Student: How does a binder grip a sheet where greasy side chains, such as methionine, leucine and phenylalanine, lie among charged ones? The target is a DUF1579 domain-containing protein from Actinomycetes, and the design is a 68-residue minibinder.

Target: MSAETMAALTPLRGLWRTSGHVLDGSGRRTAEITGTDEYELMTGGQWLIHRVDVLVGGARTVALELIGDPGEDGTFAMRAFDGSGAYDEMRLSVADGGVLHLAGEGVRSTLRVDRDAMEALWERDDGVRWVPWMEMRFDRIR

Starting binder: MKFLLENGDFSLQVKKINGEWYVRIQLFEKKDGKLNPLVDLKLKAKSKEDARKKFKKVGKIFVDIFGR

Here is the predicted structure of the unmutated complex.
């Protein structure tokens, strides 16, 4: 896959200060999320490495996401690992206006990306409907 | 498990640290003649056997992505 395809993910690259909250199913803020998110393009240009290092309600949570391997429809594979040993596969698609859509089994998010800020709302399917799960803002550090 | 990437190294190990079992994922890239760390993540495991199961699962994923 060409470097031009991966160039669509350029707005994500960098180090971001993360703030946000876990939401209960009615959208009320519960645990606070603080920390960093970093997206780094691996040498060779084929994989974007996303490192998450946050506190969720004071408990450290680390995660790794590998983004690449675009399909025929132009979406990207996102392979996610966290410190608990969980593994999830998701798809990332790029829309107009700095919007990215992330979708996996029973989870989804819309990420809105500007030069110096990003915002995300994560939702999960509770078997009946999509309910709020997490909200985050990311402020570019570099 | 270890293997060389075109531009770096991948390492996956079962480790016991302070009585707890982990699977450690390390990914380095070679840049300007030096290895730069891209990933160093410890995945918690309940036991040695659980660690071996996670090792196989994670190893297959990384071989599928980065293997030759």

Tutor: It must cover the nonpolar surface while accommodating the polar groups. All structures and outcomes here are computed, not measured. Each mutant is compared with the reference, the best binder so far.

Student: Which binds more strongly, p.Ile65Leu or the reference?

Tutor: The reference, by prediction. The binder's helical Ile65 rests against target Trp47 and Arg79. Leucine branches farther from the backbone, but the mutant has no reliable pose to show what that changes.

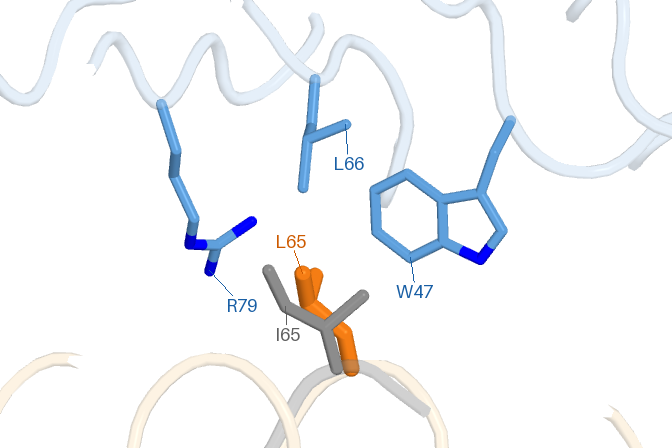
Binder p.Ile65Leu near target Trp47, Leu66 and Arg79, with the old side chain gray, the new one orange and target residues blue. These views use one predicted model apiece and draw its polar contacts as dashes; only those that persist from model to model count as bonds in the text.

Student: Does p.Phe28Tyr with p.Leu41Met improve recognition?

Tutor: Yes, predicted recognition improves greatly, and the pair enters the reference. Neither ring at binder strand position 28 keeps steady contact with the target. On the next strand, Met41 retains leucine's contacts with target Val62, Leu64 and Phe81 and adds Ala63 and Asp82. A longer, flexible chain may fit better, though neither mutation is tested alone.

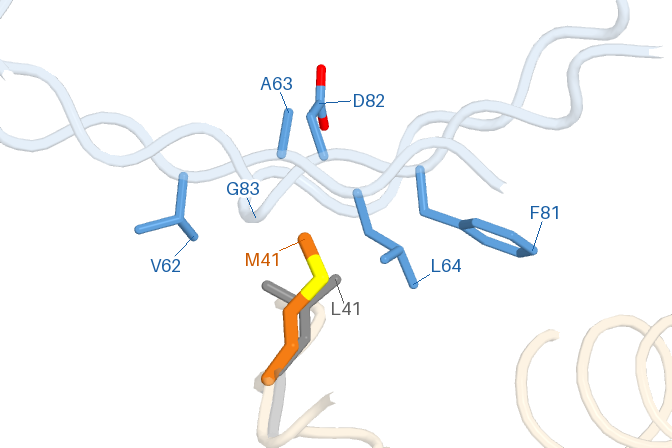
Binder p.Leu41Met among target Val62, Ala63, Leu64, Phe81 and Asp82.

Student: How would binding shift with p.Glu29Asp and p.Met41His?

Tutor: It would likely weaken sharply. On the binder's strand, the shorter Asp29 keeps one hydrogen bond to target Thr43 but loses glutamate's bond to that residue's backbone. Binder His41 leaves target Val62, Ala63 and Leu64, bonding to the backbone of Asp82, and the pose shifts. Either mutation could be responsible.

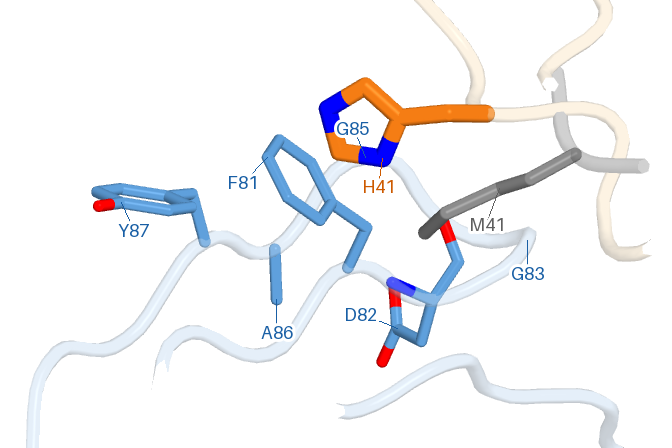
Binder p.Met41His near target Phe81, Asp82 and Gly85, with the old binder laid onto the new pose.

Student: Following p.Leu38Phe, how does the binder compare?

Tutor: It is predicted to bind far worse. The binder's strand residue Leu38 nestles against target Glu40 and Met42, while its backbone hydrogen-bonds to Arg51. The ring may be too bulky, but the mutant's pose is uncertain.

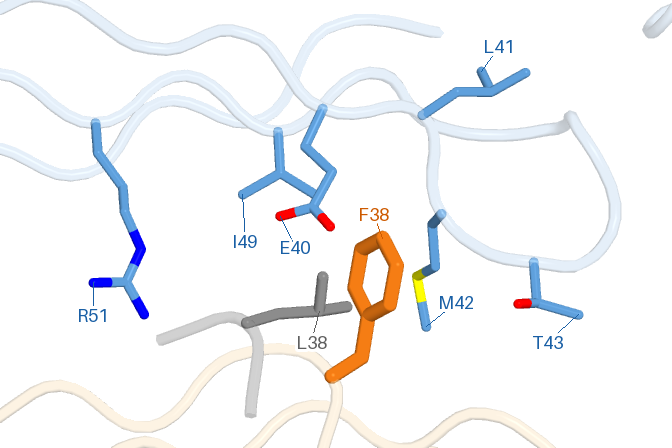
Binder p.Leu38Phe near target Glu40, Met42 and Arg51.

Student: With p.Leu38Ala, is binding tightened or loosened?

Tutor: Greatly loosened, in the model. The backbone bond to target Arg51 survives, but contact with Glu40 and Met42 disappears, suggesting that the side chain's packing matters.

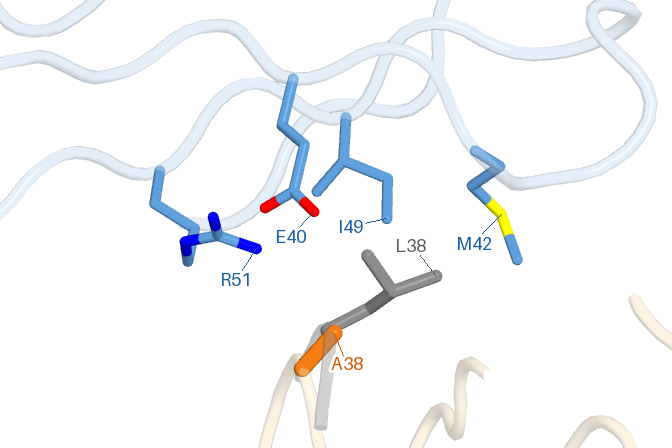
Binder p.Leu38Ala near target Glu40, Met42 and Arg51.

Student: Is p.Glu29Asn affinity-enhancing, affinity-reducing or neutral?

Tutor: Strongly affinity-reducing, as computed, with no dependable pose. Asparagine removes a negative charge near target Glu40, which might seem helpful. However, like aspartate, it may be too short to reproduce glutamate's hydrogen bonds with target Thr43.

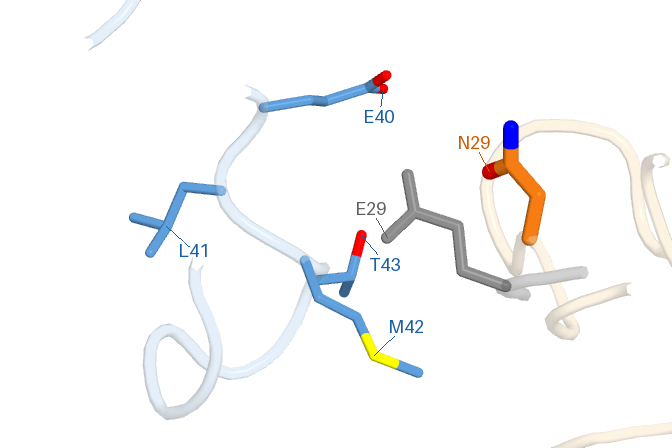
Binder p.Glu29Asn near target Glu40 and Thr43, with the mutant laid onto the earlier pose.

Student: How does p.Asn7Thr with p.Lys42Pro rank against the reference?

Tutor: The reference is predicted to bind much more strongly. The binder's loop residue Asn7 grazes target Thr43, whereas threonine makes no steady contact. Binder position 42 only brushes target Gly83, before and after. Proline lacks a backbone NH and may distort its strand, but the two effects cannot be separated.

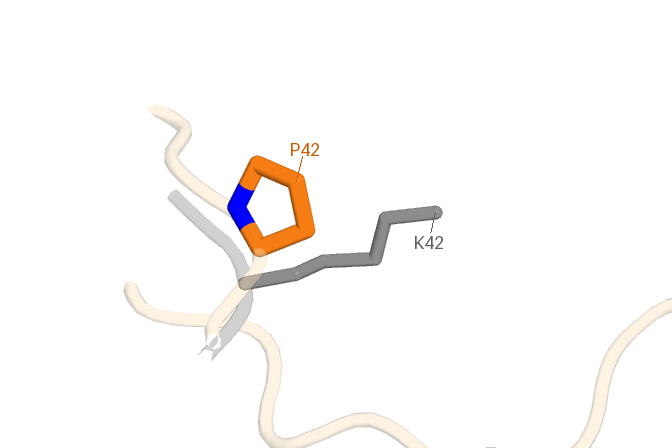
Binder p.Lys42Pro, with no target residue close enough to draw.

Student: Do p.Glu29Tyr and p.Lys31Asn together improve recognition?

Tutor: No, predicted recognition is far worse. Both strand positions originally meet target Thr43, Glu29 through hydrogen bonds and Lys31 only lightly. Tyrosine may not mimic those bonds, but an unreliable pose and paired mutations leave the cause open.

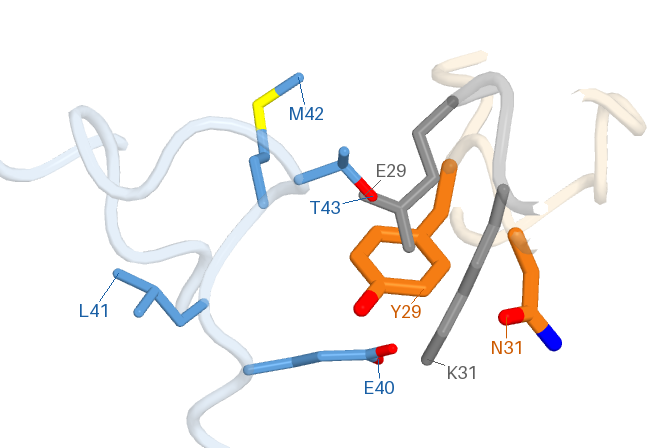
Binder p.Glu29Tyr and p.Lys31Asn near target Glu40, Met42 and Thr43.

Student: How would p.Ile65Leu shift binding in the present reference?

Tutor: It would likely weaken it greatly. Here leucine touches target Trp47 and Arg79 just as isoleucine does, so the contacts do not explain the loss.

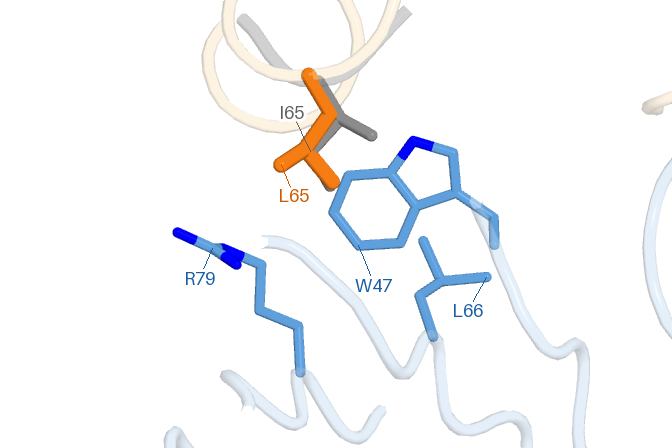
Binder p.Ile65Leu near target Trp47, Leu66 and Arg79.

Student: How does the binder compare following p.Leu38Ile?

Tutor: Its modelled binding is far worse. Isoleucine keeps contact with target Met42 and the backbone bond to Arg51, but no longer lies against Glu40. Since smaller and larger residues also fare badly, leucine's particular shape seems important.

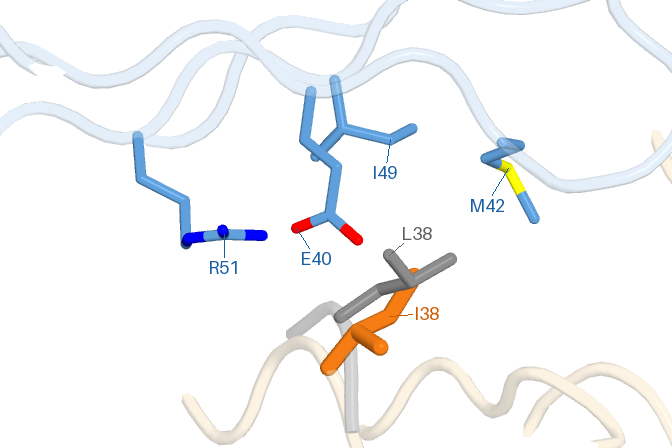
Binder p.Leu38Ile near target Glu40, Met42 and Arg51.

Student: Does p.Arg68Glu tighten or loosen binding?

Tutor: Seemingly neither, by prediction, so the reference stays. Neither side chain at the binder's tail makes steady target contact in this comparison, which may be why charge reversal is tolerated.

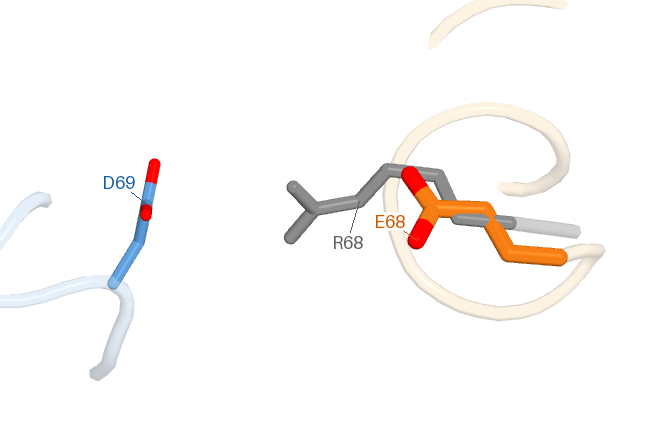
Binder p.Arg68Glu near target Asp69.

Student: How would you classify the effect of p.Lys31Ala on affinity?

Tutor: Affinity-reducing, in the prediction. Alanine gives up lysine's light touch on target Thr43, although so small a contact may not be the whole explanation.

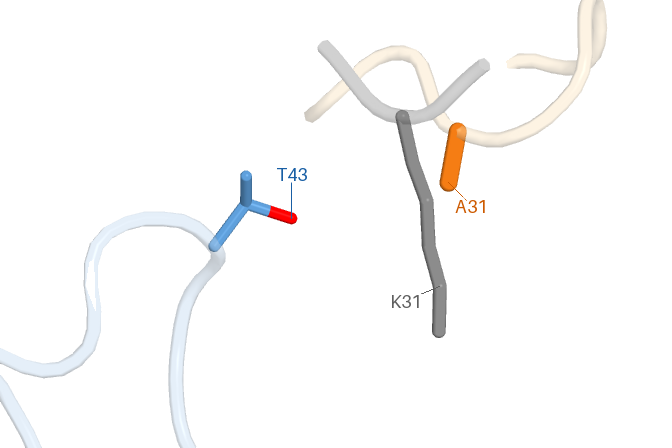
Binder p.Lys31Ala near target Thr43.

Student: Which binds more strongly, p.Leu38Glu or the reference?

Tutor: The reference, by a wide predicted margin. Glutamate would put a negative charge where leucine lies against target Glu40 and Met42. Repulsion and lost nonpolar packing are plausible causes, though the mutant's pose is too uncertain to tell.

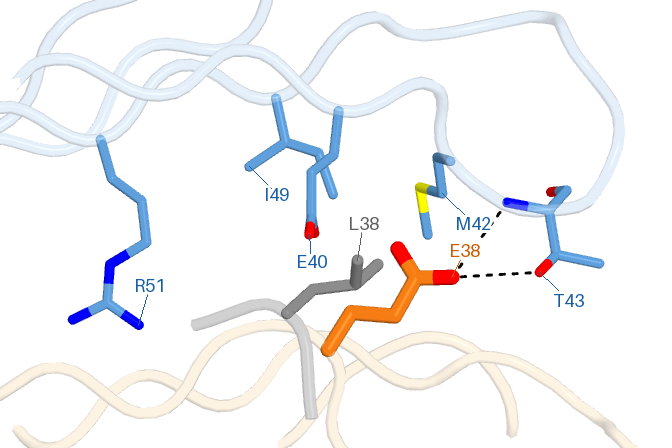
Binder p.Leu38Glu near target Glu40, Met42 and Arg51.

Student: Does p.Val58Thr improve recognition?

Tutor: Yes, predicted recognition improves, and this mutant becomes the reference. Threonine has nearly valine's shape, with a hydroxyl replacing a methyl, and both sit against target Phe81 from the binder's helix. Binder Ile65 gains contact with target Leu66, while binder Asn36 loses a hydrogen bond to target Glu40. A subtle repacking may help, but the hydroxyl's role is unclear.

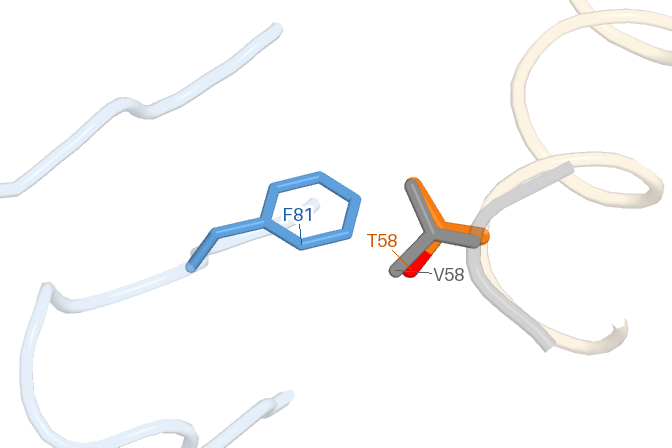
Binder p.Val58Thr beside target Phe81.

Student: How would binding shift with p.Thr58Leu?

Tutor: It would probably weaken markedly. Leucine still meets target Phe81, and binder Asp64 gains a salt bridge to target Arg79. Yet binder Lys44, Lys57 and Ile65 lose contact with target Ser84, Tyr87 and Leu66, respectively. The larger side chain may nudge the helix out of place.

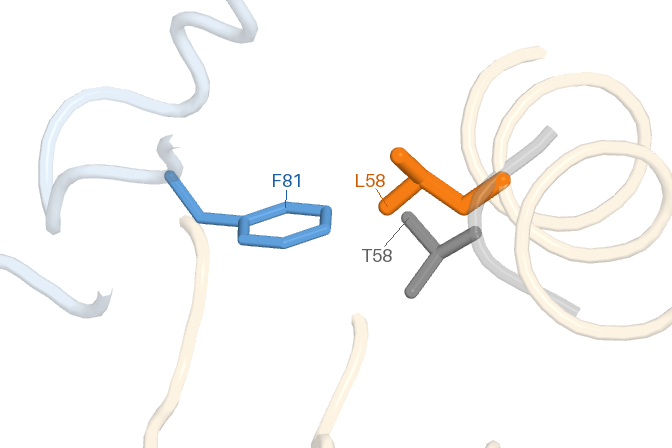
Binder p.Thr58Leu beside target Phe81.

Student: Following p.Ile25Gln, how does the binder compare?

Tutor: It is expected to bind far worse, and no trustworthy pose emerges. The binder's strand residue Ile25 has no steady target contact to lose. A polar replacement might disturb the binder's own packing, but that is conjecture.

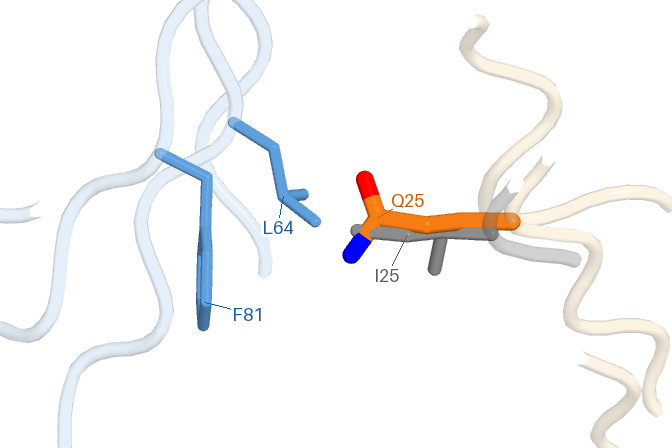
Binder p.Ile25Gln near target Leu64 and Phe81.

Student: With p.Phe62Leu and p.Ile65Glu, is binding tightened or loosened?

Tutor: Much loosened, by prediction. In the binder's helix, Phe62 covers target Leu66 and Phe81, whereas leucine only skims Leu66. Binder Glu65 keeps contact with target Trp47 and Arg79, adding a backbone hydrogen bond to the first and a salt bridge to the second. However, it loses target Leu66 and approaches the like charge of Asp69. The polar gains may not repay the lost packing, though neither mutation is isolated.

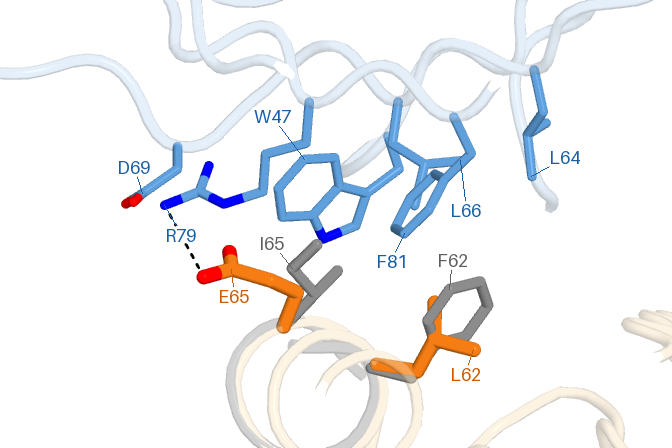
Binder p.Phe62Leu and p.Ile65Glu near target Trp47, Leu66, Asp69, Arg79 and Phe81.

Student: Is p.Leu5Phe affinity-enhancing, affinity-reducing or neutral?

Tutor: Affinity-enhancing, as computed, so it joins the reference. On the binder's first strand, Leu5 has no steady target contact, while phenylalanine reaches target Met42. Aromatic rings pack well against methionine, which may outweigh binder Phe66 losing touch with target Leu66.

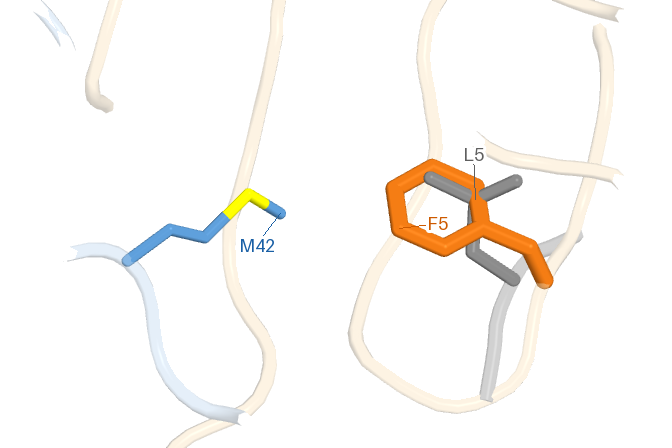
Binder p.Leu5Phe beside target Met42.

Student: Which design is best overall?

Tutor: The one carrying p.Leu5Phe, p.Phe28Tyr, p.Leu41Met and p.Val58Thr. It is predicted to bind far better than the starting binder, with a confidently modelled interface.

Final binder: MKFLFENGDFSLQVKKINGEWYVRIQLYEKKDGKLNPLVDMKLKAKSKEDARKKFKKTGKIFVDIFGR

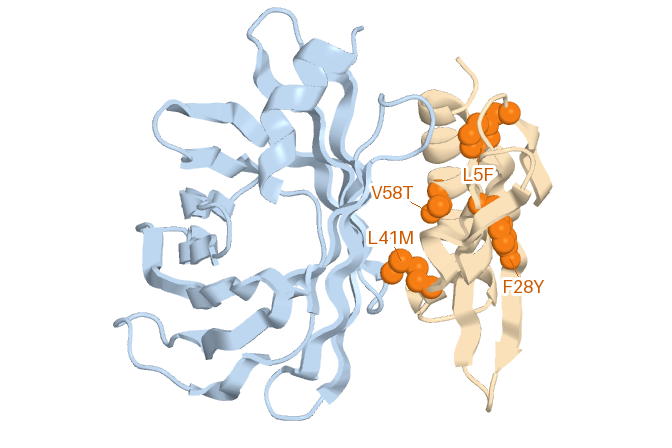
The final complex, with the target pale blue, the binder pale orange and side chains that differ from the start as orange spheres.

Student: What does this target want from a binder?

Tutor: The predictions favor closely fitted nonpolar cover. Around target Met42, that means the binder's aromatic Phe5 and Phe66, together with Leu27 and specifically leucine at 38. Flexible binder Met41 spans target Val62, Ala63 and Leu64, though its benefit is seen only alongside Tyr28. From the binder's helix, small, branched Thr58 and nonpolar Ile61 and Phe62 cover target Phe81, while Ile65 meets Trp47, Leu66 and Arg79.

They also favor keeping the polar anchors: binder Glu29 bonded to target Thr43, with Lys31 nearby, and backbone hydrogen bonds from binder Leu38 and Lys44 to target Arg51 and Gly83. They disfavor replacing Leu38 or Glu29, leucine at 58 or 65, glutamine at 25, and trading nonpolar packing for a salt bridge.